Fitting a minibinder to phosphoribosylanthranilate isomerase

The surface this binder covers is a helical patch that mixes oily side chains with acidic and basic ones. It belongs to N-(5'-phosphoribosyl)anthranilate isomerase from Sphingobacteriaceae, and the binder is a helical protein of 65 residues. All structures and changes in binding here are computed predictions, unconfirmed by measurement.

Target sequence: MILKVCGMREPDNIRELVELQPDYIGFIFYPHSSRFAGKLDLTTIGQIPAHVKKTGVFVDEAMDTMADEVIQYNLDAIQLHGSESPEFCRSFKKFLHNMQTEKHVELIKAFGIHEGFDFTALDAYEDFVDYFLFDTSTAGHGGSGQTFDWNILQHYHGTKQYFLSGGLSPDNIDAVRSLKDVRLHGLDLNSKYEHEPALKDIDKIRETFDKIRALRIKK

Starting binder, the first lead: MLAEYLNKARASGNEEDFLIVLTYSFFYRLYLHDKRNLQDTSEAIAGIYRDALKEKYLEVRDKYS

Co-folded model of the target and the binder:
């Protein structure tokens, strides 16, 4: 099970999280978010071990602006959390390839899931992104603190792997065990693991990491 | 000037033209940033990639002139 923690900002908070060995760490570059990363400390970012994938989160941002952040912070992944079309994703994938970086920058396309969500709309994205991310549908682009009904995922008939996001907490993380979906790539932890927006409660995250990692061992 | 042609290519709906102008603009800006700030001269790679795209960029520029 891949473990991702999103909405990081503060240097000491980032360093403590990295000690827990997450697979992905996320930084939100959407100025209207209460978790907006702003200008990250370059020393702190540079000290993140290579196996921790640095993820930039954007909402309807220009391709070259996102590429600037890839270069600035040596990002390993970009999460598109807005209304980006399949055509935008296709063009952006080509643009990232044209940048001729030494590493593949992963593309994650996020969708707000709600009752009646049309999963066939995802078919057009399949060839242009590395992962989906399924979040609870909100007017504010995530962060509601509530889960969506995971039974809705029975209507997802595609093969693309996904991150499960939205309202994950110590209280509901055990229910992830009943998701026996080989397409579930990882868990995205954010708002329920904070002291305040963009300041993560490291002890709370450790508790969840220990639970999930114990499940892998016990198979 | 580059911004003008980028906007015109975007508005045209031609993906290939848009990507050529976008990529050329991106490397051109990185090259200027390196030169002005005297940063790592290995970053002159941006200038190499810009120059490799120059012929294609000029063809697209002429289309939207």
């Amino acid at each position: 099970m891949i473990l991702k923690v999103c909405g990081m900002r503060e240097p000491d908070n980032i360093r403590e999280l990295v000690e827990l060995q997450p697979d992905y760490i996320g930084f939100i570059f959407y100025p209207h978010s209460s978790r907006f990363a702003g200008k990250l400390d370059l020393t702190t970012i540079g000290q993140i071990p290579a196996h921790v994938k640095k993820t930039g989160v954007f909402v309807d941002e220009a391709m070259d602006t996102m590429a600037d952040e890839v270069i600035q912070y040596n990002l390993d992944a970009i999460q598109l959390h807005g209304s980006e079309s399949p055509e935008f994703c296709r063009s952006f994938k080509k643009f990232l390839h044209n940048m001729q970086t030494e590493k593949h920058v992963e593309l994650i396309k996020a969708f707000g899931i709600h009752e009646g969500f049309d999963f066939t709309a995802l078919d057009a994205y399949e060839d242009f992104v590395d992962y989906f991310l399924f979040d609870t549908s909100t007017a504010g682009h995530g962060g509601s603190g509530q889960t969506f009904d995971w039974n809705i995922l029975q209507h997802y008939h595609g093969t693309k792997q996904y991150f499960l996001s939205g309202g994950l907490s110590p209280d509901n993380i055990d229910a992830v065990r009943s998701l026996k979906d080989v397409r579930l790539h990882g868990l995205d932890l954010n708002s329920k693991y904070e002291h305040e927006p963009a300041l993560k409660d490291i002890d709370k995250i450790r508790e969840t990491f220990d639970k999930i990692r114990a499940l892998r061992i016990k198979k | 000037m580059l911004a003008e042609y980028l906007n015109k290519a975007r508005a045209s709906g031609n993906e290939e033209d848009f990507l050529i102008v976008l990529t050329y603009s991106f490397f051109y800006r990185l090259y200027l940033h390196d030169k002005r700030n005297l940063q790592d001269t290995s970053e002159a790679i941006a200038g190499i990639y810009r120059d490799a795209l120059k012929e294609k960029y000029l063809e697209v520029r002429d289309k939207y002139s």

Q: What does L19M/F27Y/Y49F, spanning the binder's second and third helices, do?

A: It comes out behind in the prediction. In the current lead, L19 rests against the target's S91, K94 and F95, F27 against N98 and M99, and Y49 hydrogen-bonds to Q100. The variant cannot be placed reliably, and no single mutation can be blamed.

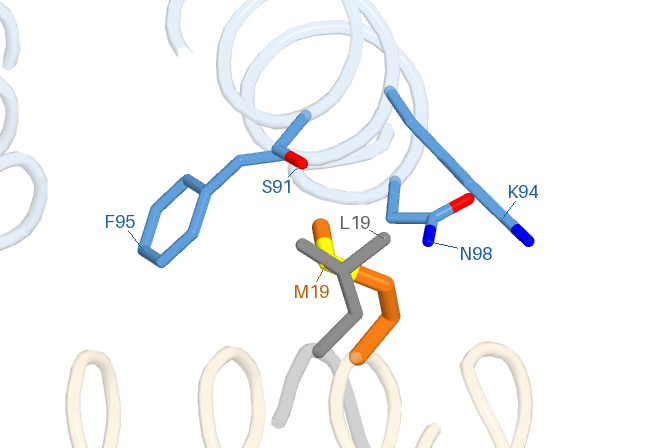
L19M near target S91, K94, F95 and N98, with the old side chain gray, the new one orange and target residues blue. Each close-up shows one of several predicted models, with close polar atoms joined by dashes; the text follows the consensus of the predictions, so the two can differ.

Q: How does E15R/R29M/Y49P fare?

A: It is predicted to bind worse, with an uncertain placement. E15, in the second helix, forms salt bridges with the target's R90 and K94, and R29 with its D64 and D68. Reversing one charge, removing another and putting proline in a helix could each hurt.

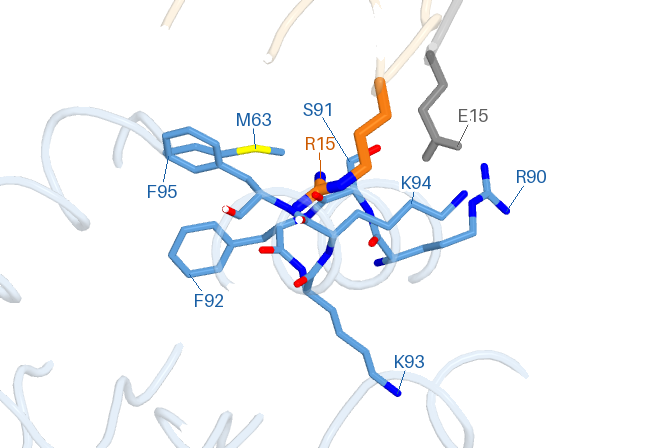
E15R with target R90, S91, K94 and their neighbours.

Q: What about F26M alone, midway along the second helix?

A: The prediction puts it behind. F26 lies against the target's A67, D68, I71, F95 and M99. Flexible methionine yields no dependable complex, suggesting that this largely oily patch prefers a broad ring.

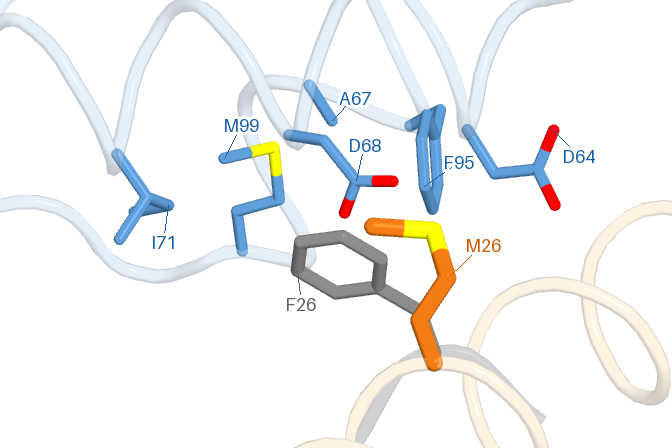
F26M with target A67, D68, I71, F95 and M99.

Q: Where does S25R/D34K/K54Y land, changing the second and fourth helices?

A: It comes out ahead in the prediction and becomes the current lead. None of the old residues touches the target steadily, nor do K34 and Y54, but R25 reaches the target's D64 in a salt bridge. That may explain the gain, despite Y49 losing its hydrogen bond to Q100, though the mutations are not separated.

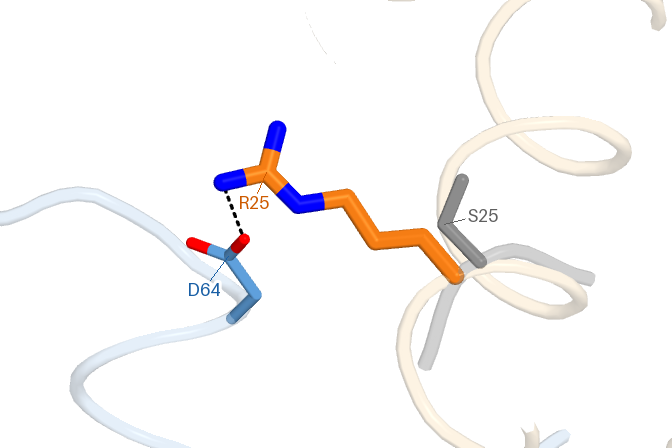
S25R with target D64.

Q: What happens with R29I, a helical turn further along?

A: It is predicted to bind far worse. Isoleucine cannot replace arginine's salt bridges to the target's D64 and D68, and the model finds no trustworthy arrangement. This acidic edge seems to want a positive partner.

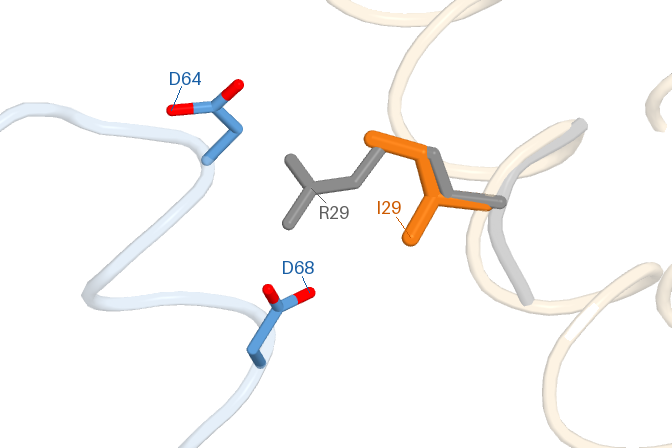
R29I with target D64 and D68.

Q: And Y57F, which removes a hydroxyl in the fourth helix?

A: This design is predicted to bind better and takes over as the current lead. Neither ring touches the target steadily, so the cause is unclear. Elsewhere, the binder's L6 meets the target's D64, R10 forms a salt bridge with it, and R25 switches from D64 to D68. L19 loses touch with target S91, and F26 with A67.

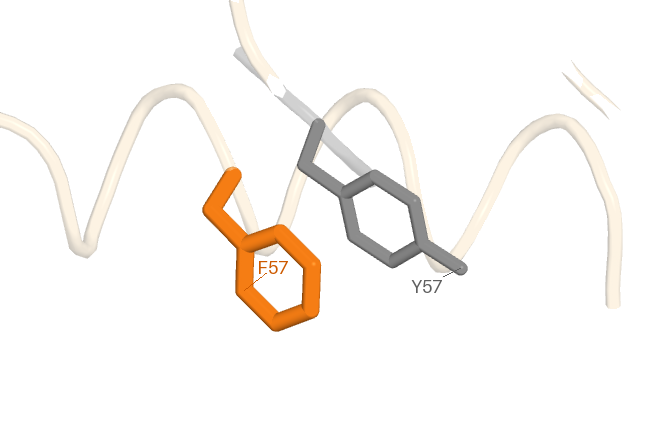
Y57F, with no target residue close enough to draw.

Q: What follows from H33G, late in the second helix?

A: It falls far behind in the prediction, without a reliable placement. H33 leans on the target's I71 and hydrogen-bonds to its backbone. Glycine can supply neither side-chain contact and may also loosen the helix.

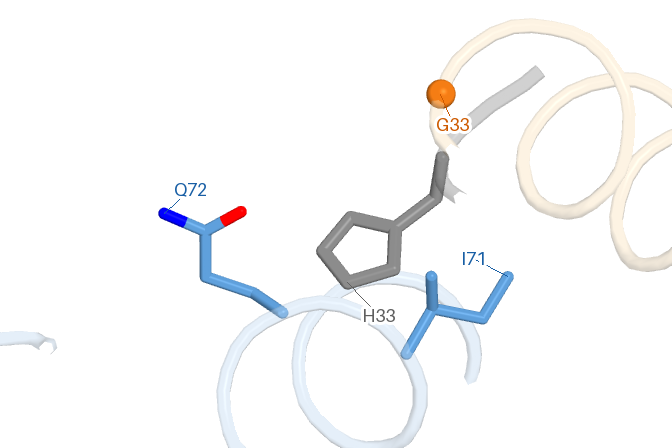
H33G with target I71 and Q72.

Q: How does L22A, in the same helix, compare?

A: Binding is predicted to be much worse. L22 fits against the target's M63, D64 and F95. The variant's position is uncertain, but alanine probably leaves that space unfilled.

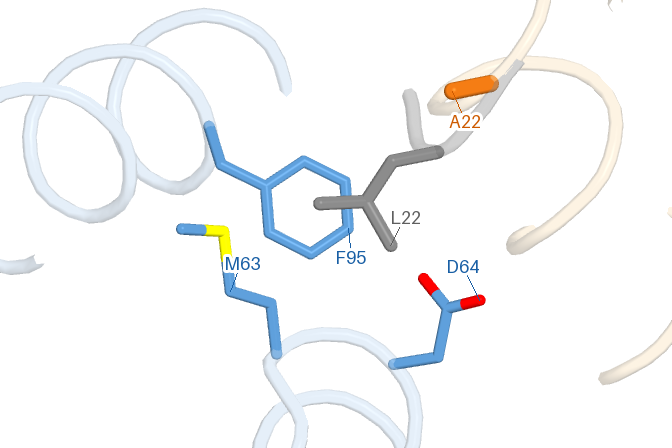
L22A with target M63, D64 and F95.

Q: What does R25Y/F26Y/K34Y do to that helix?

A: It comes out far behind in the prediction, with no convincing complex. In the current lead, R25 pairs with the target's D68, K34 now pairs with E102, and F26 covers I71, F95 and M99. Losing the positive charges may be costly, but this trial cannot judge each tyrosine separately.

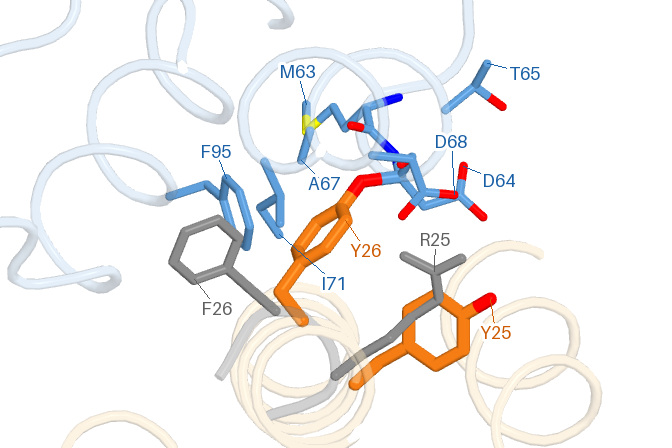
F26Y and R25Y with target D64, D68, I71, F95 and their neighbours.

Q: What of R10F/L19E/H33V, across the first and second helices?

A: It is predicted to bind much worse, and its placement is doubtful. R10's salt bridge to the target's D64 is given up, a charge replaces the leucine beside K94 and F95, and valine lacks H33's means of hydrogen-bonding to I71. Any of these could contribute.

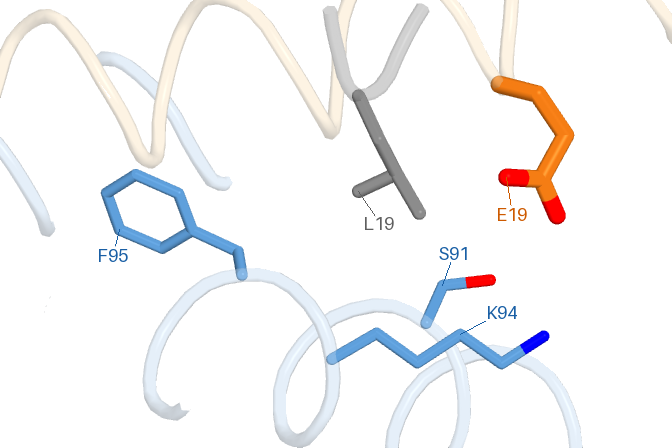
L19E with target S91, K94 and F95.

Q: How does F26V turn out?

A: Far behind, in the prediction, and without a settled position. Short, branched valine probably cannot span the target's I71, F95 and M99 as phenylalanine does. As with methionine, being oily appears insufficient.

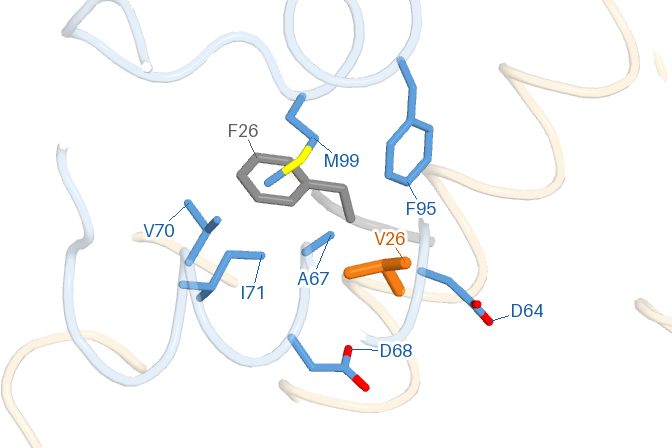
F26V with target I71, F95, M99 and their neighbours.

Q: And R25V, next door?

A: The variant is predicted to bind far worse and cannot be docked with confidence. Valine has neither the reach nor the charge for R25's salt bridge to the target's D68, supporting the idea that arginine matters here.

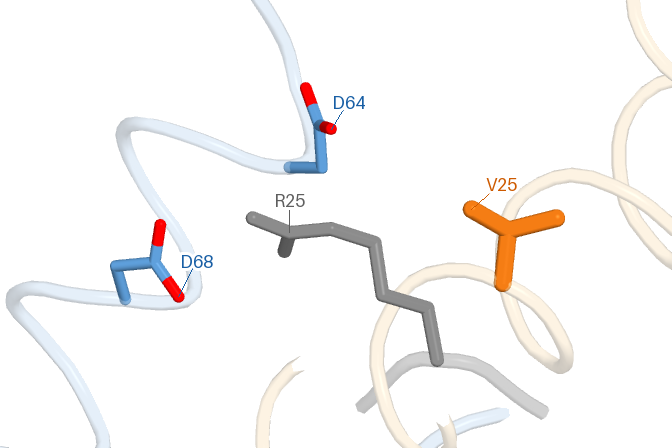
R25V with target D64 and D68.

Q: What does L19I, an exchange of isomers, bring?

A: It comes out about level in the prediction, so the current lead keeps leucine. Isoleucine retains the contacts with the target's K94 and F95 and adds S91, while the binder's E15 settles against K94 and R25 against D64. Extra contacts need not mean an improvement.

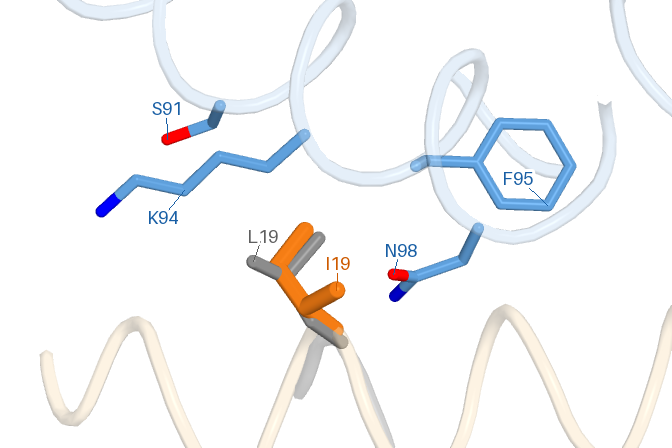
L19I with target S91, K94, F95 and N98.

Q: What does F26Y do on its own?

A: It is predicted to bind far better and becomes the current lead. The ring still covers the target's I71, F95 and M99, and the new hydroxyl hydrogen-bonds to E102, plausibly satisfying the polar rim of the oily patch. The binder's R25 gains contact with target D64, including a backbone hydrogen bond, and R29 lies against D68, while K34 lets go of E102 and Y49 of T101. The setback with R25Y/F26Y/K34Y therefore probably came from its other mutations.

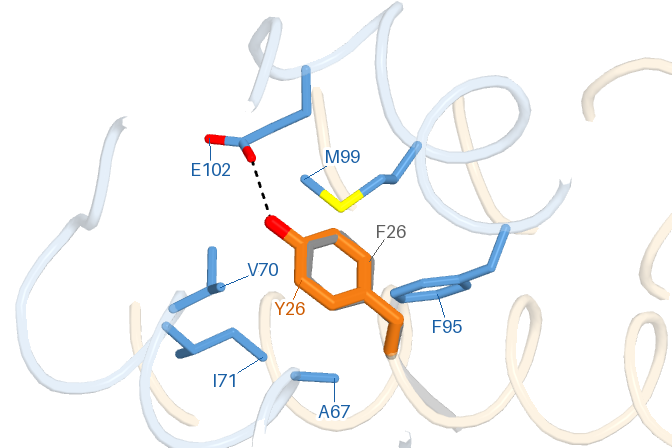
F26Y with target I71, F95, M99, E102 and their neighbours.

Q: How does R10H/Y26F/L30N compare?

A: The prediction leaves it far behind. H10 loses arginine's salt bridge to the target's D64. F26 keeps the oily contacts and adds D64 and A67, but lacks the hydrogen bond to E102. N30 trades leucine's contacts with I71 and E102 for a hydrogen bond to D68. Undoing F26Y probably accounts for part of the drop.

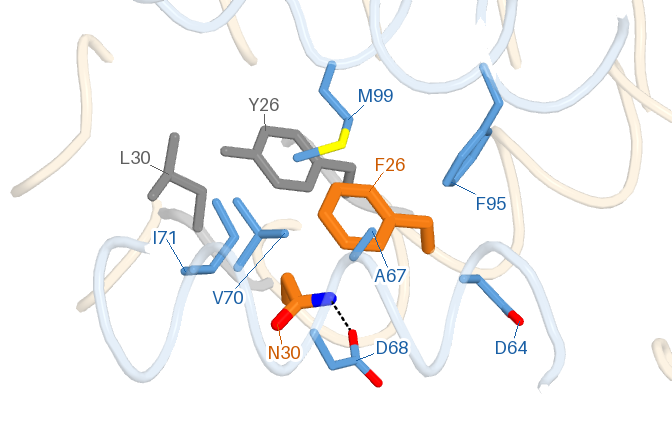
Y26F and L30N with target D64, D68, I71, F95, M99 and their neighbours.

The best design overall carries S25R/F26Y/D34K/K54Y/Y57F. It has a confidently modelled interface and is predicted to bind far better than the start.

Final binder: MLAEYLNKARASGNEEDFLIVLTYRYFYRLYLHKKRNLQDTSEAIAGIYRDALYEKFLEVRDKYS

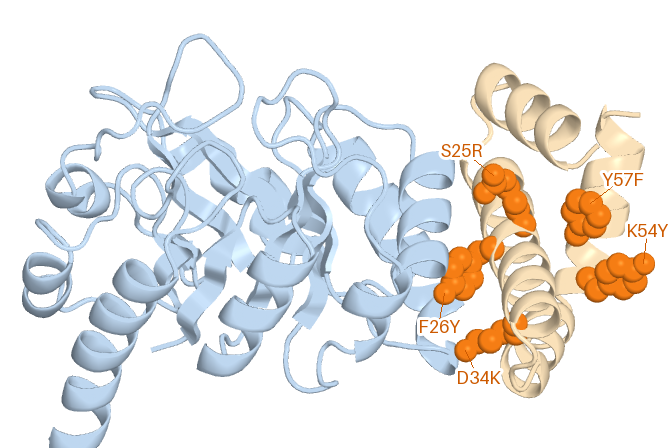
The final complex, with the target pale blue, the binder pale orange and side chains that differ from the start as orange spheres.

What this target wants, according to the predictions, is a second helix with an oily centre and matching charges on its flanks. They favor tyrosine at binder position 26, covering the target's I71, F95 and M99 while reaching E102. They favor leucine at 22 against target M63 and F95, leucine or isoleucine at 19 beside K94 and F95, and histidine at 33 against I71. Arginines at 25 and 29 suit the target's acidic D64 and D68. The binder's R10 beside target D64, E15 beside R90 and K94, and F27 and L30 near E102 also fit, though these were changed only in combinations.

The predictions disfavor losing the ring at 26, shrinking 22 to alanine or 33 to glycine, and putting branched oily residues in place of the arginines at 25 and 29. They also favor phenylalanine at 57, away from the target, for reasons the contacts leave open.